# An antibody Fv against a bacterial nucleotidyltransferase domain

The target is a bacterial nucleotidyltransferase domain protein. Its binding site covers one face of an early helix, the loops flanking it, a nearby acidic and basic loop, and the strand at the end of the chain.

Target sequence: MPINEEILKIKDIILNSVDCERIYLFGSYAYGTPTADSDYDFYVVLKDDFPEKPIIAMEMINRSLMNFNTRMPIDVLANYKNRFEYRSSQPTIERKINKEGILLYG

Starting antibody Fv: VH: QVHLVQSGAEVKEPGSSVTVSCKASGGSFSRRVISWVRQAPGQGLEWMGGILIARGLTTSAQRFQGRVTFTADESTTTVYMDLSSLRSDDTAVYYCARGLGEIPPNSKEIRNVPFDSWGQGTLVTVSS VL: EIVMTQSPATLSLSSGERATLSCRASRSVYINLAWYQQKPGQAPRLLIYDIFIRETGFSARFAGSGSGTEFTLTISSLQSEDSAIYYCQQSRKGEPPTFGQGTKVEIK

The predicted pose of the binder on its target:
Amino acid sequence: MPINEEILKIKDIILNSVDCERIYLFGSYAYGTPTADSDYDFYVVLKDDFPEKPIIAMEMINRSLMNFNTRMPIDVLANYKNRFEYRSSQPTIERKINKEGILLYG
Amino acid sequence: QVHLVQSGAEVKEPGSSVTVSCKASGGSFSRRVISWVRQAPGQGLEWMGGILIARGLTTSAQRFQGRVTFTADESTTTVYMDLSSLRSDDTAVYYCARGLGEIPPNSKEIRNVPFDSWGQGTLVTVSS
Amino acid sequence: EIVMTQSPATLSLSSGERATLSCRASRSVYINLAWYQQKPGQAPRLLIYDIFIRETGFSARFAGSGSGTEFTLTISSLQSEDSAIYYCQQSRKGEPPTFGQGTKVEIK
Repeated sequence: MPINEEILKIKDIILNSVDCERIYLFGSYAYGTPTADSDYDFYVVLKDDFPEKPIIAMEMINRSLMNFNTRMPIDVLANYKNRFEYRSSQPTIERKINKEGILLYG
Repeated sequence: QVHLVQSGAEVKEPGSSVTVSCKASGGSFSRRVISWVRQAPGQGLEWMGGILIARGLTTSAQRFQGRVTFTADESTTTVYMDLSSLRSDDTAVYYCARGLGEIPPNSKEIRNVPFDSWGQGTLVTVSS
Repeated sequence: EIVMTQSPATLSLSSGERATLSCRASRSVYINLAWYQQKPGQAPRLLIYDIFIRETGFSARFAGSGSGTEFTLTISSLQSEDSAIYYCQQSRKGEPPTFGQGTKVEIK
């Protein structure tokens, strides 16, 4: 099973930090090829009316994660729902995430 | 240590109303939802709705809309469930329960979550 | 609304045996699946959330698994204090929370 307790605890920290539509796990842990050097990769689909820019949402999440004890690097990307959906229709990382990512919330 | 303490058992006539209180202590409740779940004798669990104490934001199950009201007194961290137009199939133990996790600041809605702390239950009996 | 169906209704086993409880959702609940333990005369206790995260205070003998629509609670070595009714519950976004009808676990 690619999802572990750490991944789900990080998802909960994200959910407690920002008002979002969806949270995806992507990258090697989602696609089944994790190594000792792999990151945990999260994509946060924000509500379109989220009051801050996506870069600020990522900063808020990273600040909330500062005290979470893990040896794995955590990468967080974010965008508004309408932007995520538009980018998913193009040859982008969002298209792969929407198609192959693991939906942790939404 | 989170504690949810509910008001005592009630015996009610059909057509009347009941108020069950739930006082929360021993933890953070500012961004937590207090929900209500009932259990008829020998039956399973049925979610009724809930309230976010700090902002009074509520949600209720469709089958209880029009009959159930949730209110809160933030100064005492107490929530209230008012159920009106009681009938015999409302006889049940009514539990309050705290939602797992916090609601983000400025959220416009209550997020569905499991319940990590429960009150002791309040038996409401509606006589025939 | 999402219907949660548990089986079996009653599971009677000897102490030390492995108990396996099943929960099926009528539509996918993704990872939004919890288990509760309820002993007679008591409120339910949250046992497991997010399919397999065990709540503090429960033995490692309890394990959750599954995905999507089919979920399992396993008790690896049944103890007398595990005699209870177990409920699964979904909390999928945009759906009213619903519970299964329960599985009663008894020690012979």

Binder residues carry H: or L: for the heavy or light chain, and target residues have no prefix. Numbering is sequential along each chain rather than by an antibody scheme. All structures and effects on binding were computed, not measured.

In the starting model, CDR-H3 lay across Leu15 to Asp19 and formed salt bridges with Lys47 and Asp49. CDR-L1 and CDR-L2 gathered around Leu8, while CDR-L3 reached Glu21, Tyr105 and Gly106.

## The Leu8 helix and the Asp19 loop

Trial 1 made the substitutions H:N106H/L:I31V. H:Asn106 had no steady target contact, and L:Ile31 packed against Leu8 and Leu104. Computationally, this binder compared very favorably with the start and became the running best. The histidine grazed Pro51, the valine kept only Leu8, and H:Glu102 and H:Ser107 gained packing against Asn16 and Asp19. A better-seated CDR-H3 may explain the gain, though neither substitution was tested alone.

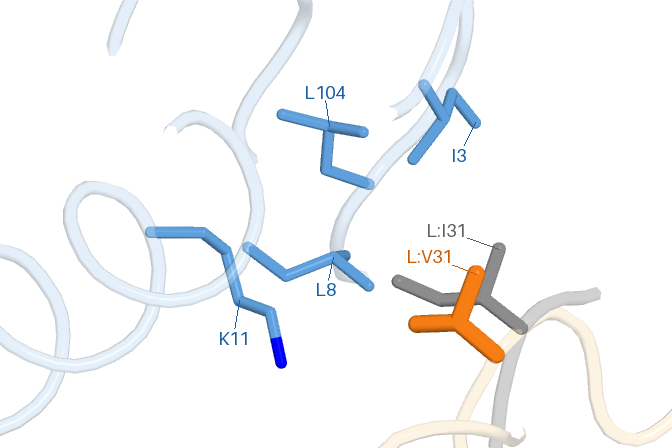
L:I31V near Ile3, Leu8, Lys11 and Leu104, with the old side chain gray, the new one orange and target residues blue. In every panel, a dashed line is a polar contact in that particular model; the text follows the consensus of the predictions, so the two can differ.

Trial 2 tested L:D50Q/L:I53H in CDR-L2. L:Asp50 touched Leu8 and formed a salt bridge with Lys11, close to the like-charged Asp12; L:Ile53 rested on Glu5, Leu8 and Lys9. Predicted affinity dropped sharply, and the pair was discarded. The complex could not be modelled with confidence, so the cause remained unclear.

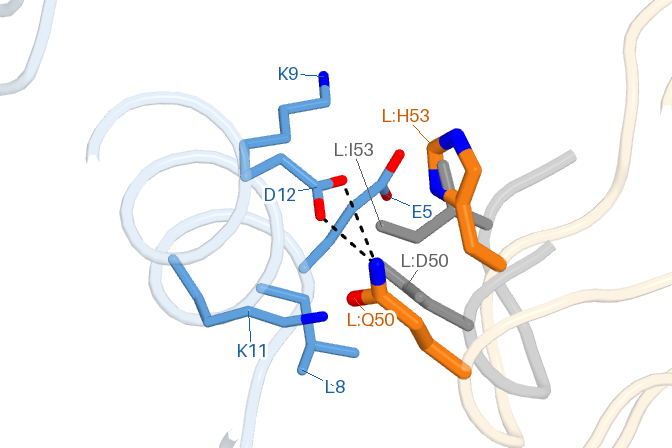
L:D50Q/L:I53H beside Glu5, Leu8, Lys9, Lys11 and Asp12.

Trial 3 introduced H:S107T/L:F52W. H:Ser107 packed against and hydrogen-bonded to Asp19, and L:Phe52 covered Asn4, Glu5 and Leu8. The computed verdict was a severe impairment of binding, and neither was kept. No reliable binding geometry emerged. Both substitutions added bulk at existing contacts, so crowding at either was plausible.

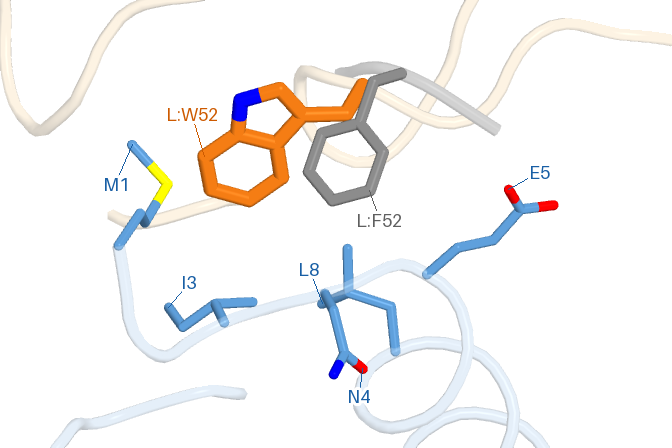
L:F52W near Ile3, Asn4, Glu5 and Leu8.

Trial 4 combined H:S107A/L:R92Q. H:Ser107 still held Asp19, whereas L:Arg92 in CDR-L3 had no lasting partner. Carrying both, the binder improved in predicted binding and became the running best. Alanine packed against Asp19 without the hydrogen bond, glutamine bonded to the Gly106 backbone, and L:Ile53 lost touch with Leu8. The serine hydroxyl thus seemed dispensable, although the new backbone bond may have paid for its loss.

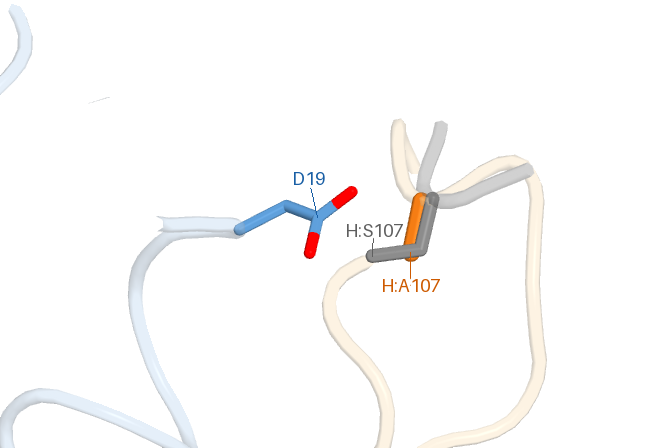
H:S107A next to Asp19.

## CDR-H3 and its light-chain neighbors

Trial 5 made the single substitution H:G101K, at a glycine that only brushed Asn16. The modelled effect on binding was strongly unfavorable, and glycine stayed. Lysine formed a salt bridge with Asp12 but came close to Lys11. Despite some contacts gained elsewhere, H:Glu102 lost its backbone hydrogen bond to Asn16, and H:His106 lost its hold on Val18 and the Asp19 backbone. The added side chain probably disturbed the loop at a cost that one salt bridge could not repay.

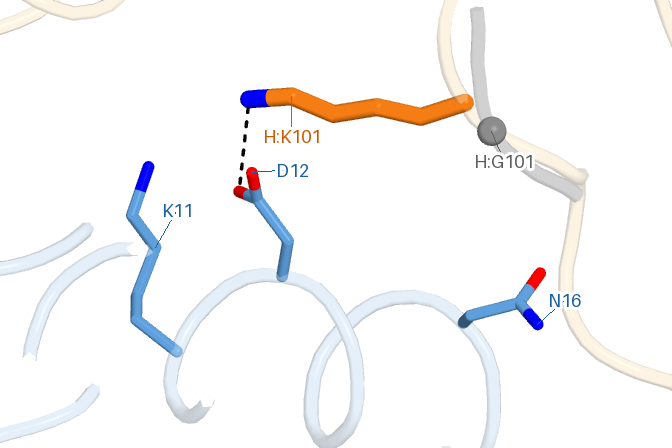
H:G101K beside Lys11, Asp12 and Asn16.

Trial 6 paired H:H106N/L:D50V. In the model of the running best, H:His106 lay against Val18, Asp19, Phe50 and Pro51 and bonded to the Asp19 backbone; L:Asp50 bridged to Lys11. With this pair, predicted affinity fell steeply, and both were dropped. The model gave no trustworthy placement. Losing the histidine's packing or putting a nonpolar group beside Lys11 and Asp12 could each have contributed.

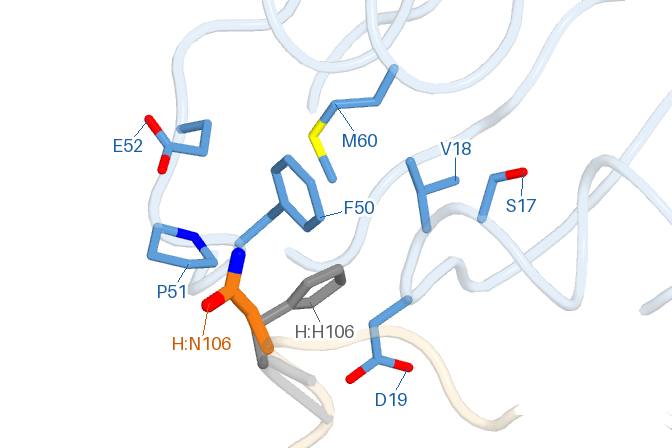
H:H106N near Val18, Asp19, Phe50 and Pro51.

Trial 7 tried H:G101S/H:E102Y. The glycine skimmed Asn16, while the glutamate packed against it and bonded to it through its own backbone. This binder was computed to bind far less well than the running best and was set aside. Both new residues kept the old contacts, which therefore did not explain the loss. Together with trial 5, it suggested that the loop needs glycine at H:101, though tyrosine may have shared the blame.

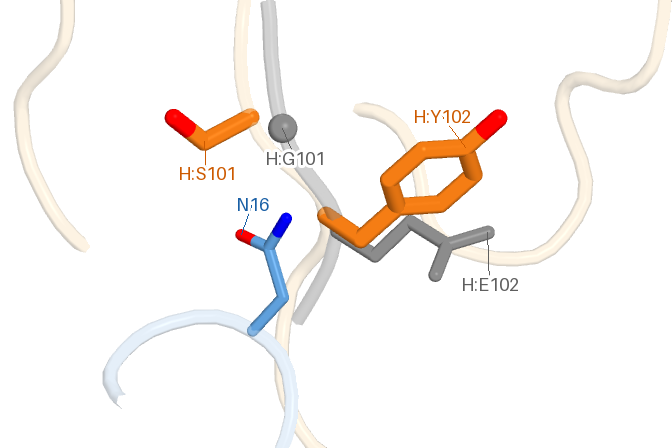
H:G101S/H:E102Y beside Asn16.

## The terminal strand and the helix beside it

Trial 8 tested L:K93Y. L:Lys93 formed a salt bridge with Glu21 and lay against Tyr105 and Gly106. The prediction flagged a large drop in affinity, so lysine remained. Tyrosine kept the packing on Tyr105 and Gly106 and hydrogen-bonded to Glu21. The contacts offered little explanation, but a rigid ring may have been hard to accommodate here.

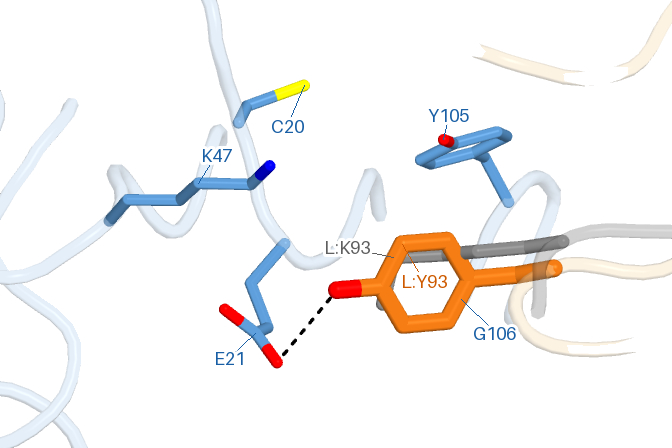
L:K93Y among Glu21, Lys47, Tyr105 and Gly106.

Trial 9 introduced H:P104T/L:V31W. H:Pro104 sat on Ser17 and Val18, and L:Val31 on Leu8. Binding was predicted to be badly impaired, and the pair was not retained. No dependable structure of the complex was obtained. Threonine may have loosened a loop that proline held in shape, or tryptophan may have been too large beside Leu8.

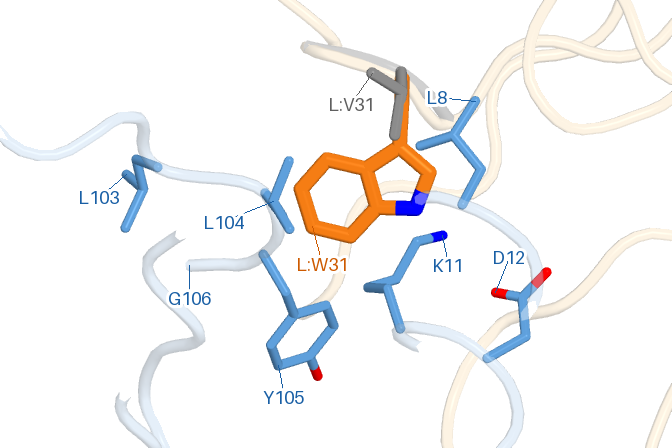
L:V31W laid onto the earlier design's pose, near Leu8, Lys11, Leu103 and Leu104.

Trial 10 made L:K93G, removing the side chain that met Glu21, Tyr105 and Gly106. The binder was essentially unchanged in computed binding, and the running best stood. Glycine barely reached Tyr105 and Gly106, but L:Val31 gained Lys11 and Leu104, and L:Asn32 hydrogen-bonded to Lys11. These gains may have offset the missing salt bridge. Its loss alone was therefore an unlikely explanation for trial 8, leaving bulk as the better guess.

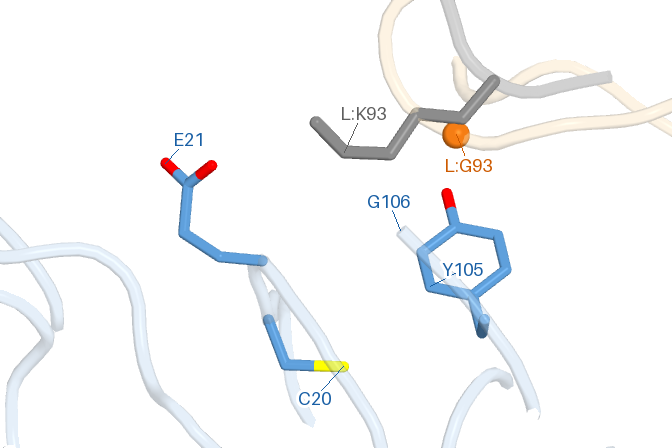
L:K93G near Glu21, Tyr105 and Gly106.

Trial 11 combined H:R31I/L:D50N. H:Arg31 in CDR-H1 bonded to the Asn16 backbone, and L:Asp50 sat by Leu8, Lys11 and Asp12. The predicted effect was neutral, and neither was carried forward. Isoleucine made no stable contact, while asparagine kept Leu8 and hydrogen-bonded to both Lys11 and Asp12. An amide of aspartate's size could apparently serve both charges, although a gain there might have masked a loss at H:31.

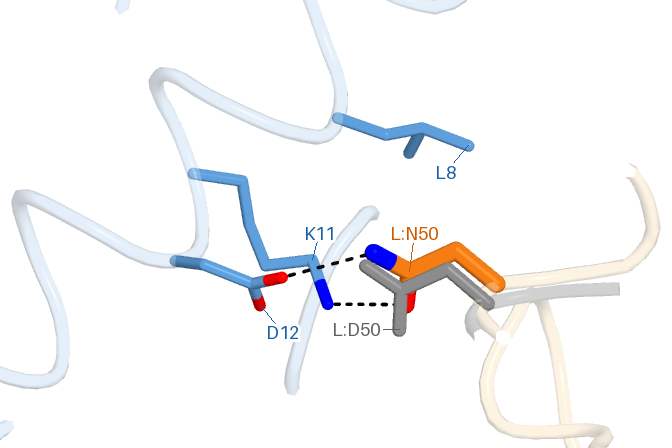
L:D50N beside Leu8, Lys11 and Asp12.

Trial 12 tested L:Y30S/L:Y49P. L:Tyr30 packed against Leu103, and the framework residue L:Tyr49 just reached Asp12. Modelled affinity fell, and both tyrosines stayed. Serine bonded to the Leu103 backbone and proline had no steady contact, while L:Val31 picked up Leu104 and L:Ile53 regained Leu8. Either the lost aromatic packing or strain from a proline just before CDR-L2 could have outweighed those gains.

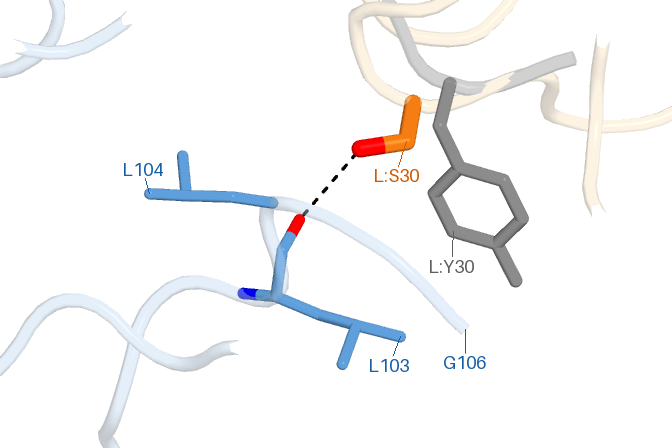
L:Y30S near Leu103, Leu104 and Gly106.

## CDR-L2 on the helix and CDR-H3 beyond it

Trial 13 made L:I53R, where isoleucine rested on Glu5 and Lys9. Computationally, the variant bound comparably to the running best and was not adopted. Arginine packed along Glu5, Leu8 and Lys9, bonded to the Leu8 backbone and formed a salt bridge with Asp12. It also approached Lys11, and L:Val31 lost Leu8, so gains and costs probably cancelled.

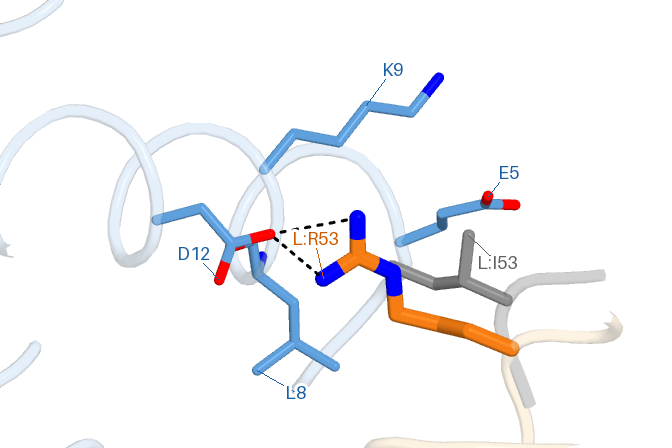
L:I53R along Glu5, Leu8, Lys9 and Asp12.

Trial 14 tested L:F52I, at the ring covering Asn4, Glu5 and Leu8. Predicted affinity went up, and this became the running best. Isoleucine touched the same three residues, so the contacts alone did not explain the gain. A smaller aliphatic group may fit the start of the helix more comfortably, consistent with the poor showing of the tryptophan-containing pair in trial 3.

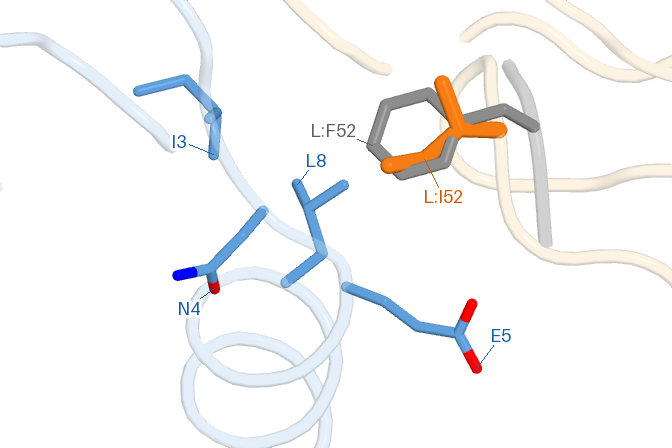
L:F52I near Ile3, Asn4, Glu5 and Leu8.

Trial 15 introduced H:P104V/H:H106F. The proline lay on Ser17 and Val18, and the histidine now on Pro51. The computed verdict was a large impairment, and the pair was dropped. Valine added Asp19 to the proline's contacts, phenylalanine only grazed Asp19, and H:Glu109 formed a salt bridge with Lys47. However, H:Glu102 let go of Asn16 and H:Ala107 of Asp19. The loop had probably shifted, through either substitution or both.

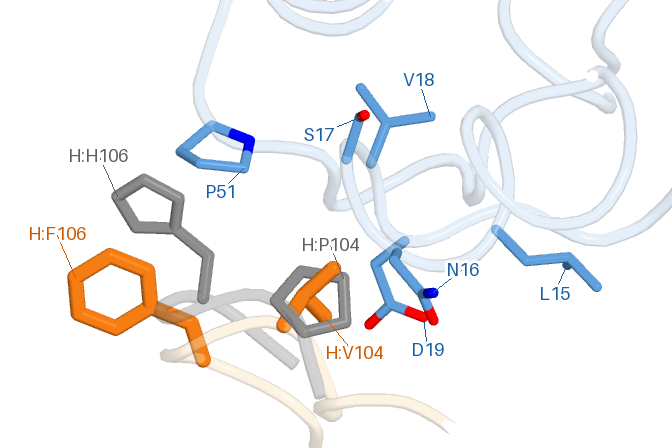
H:P104V/H:H106F near Asn16, Ser17, Val18, Asp19 and Pro51.

## The resulting interface

The best design came from trial 14 and carried H:N106H/H:S107A/L:I31V/L:F52I/L:R92Q. It was predicted to bind far better than the start, with a confidently modelled interface.

Final sequence: VH: QVHLVQSGAEVKEPGSSVTVSCKASGGSFSRRVISWVRQAPGQGLEWMGGILIARGLTTSAQRFQGRVTFTADESTTTVYMDLSSLRSDDTAVYYCARGLGEIPPHAKEIRNVPFDSWGQGTLVTVSS VL: EIVMTQSPATLSLSSGERATLSCRASRSVYVNLAWYQQKPGQAPRLLIYDIIIRETGFSARFAGSGSGTEFTLTISSLQSEDSAIYYCQQSQKGEPPTFGQGTKVEIK

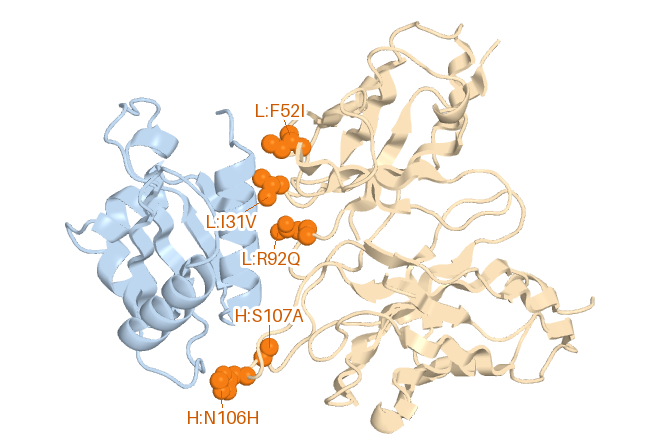
The final complex, with the target pale blue, the binder pale orange and side chains that differ from the start as orange spheres.

The predictions favor compact aliphatic side chains around Leu8, with valine at L:31 and isoleucine at L:52 and L:53, although arginine was tolerated at L:53. Beside Lys11 and Asp12, they favor a short polar residue at L:50, either aspartate or asparagine. At the end of the target chain, the favored design has L:Tyr30 on Leu103 and L:Gln92 on the Gly106 backbone. The salt bridge from L:Lys93 to Glu21 appeared optional.

Along Leu15 to Asp19, the predictions favor preserving the shape of CDR-H3, with glycine at H:101, proline at H:104, histidine at H:106 and a small residue at H:107. The support for several of these came only from paired substitutions. In the final model, H:Arg31, H:Arg111 and the H:Glu102 backbone all bonded to Asn16, and H:Lys108 paired with Asp49.

The predictions argue against tyrosine at L:93, lysine at H:101 and, less certainly, tryptophan near Leu8. They also caution against counting on new salt bridges, which brought no predicted gain when existing contacts were lost alongside them.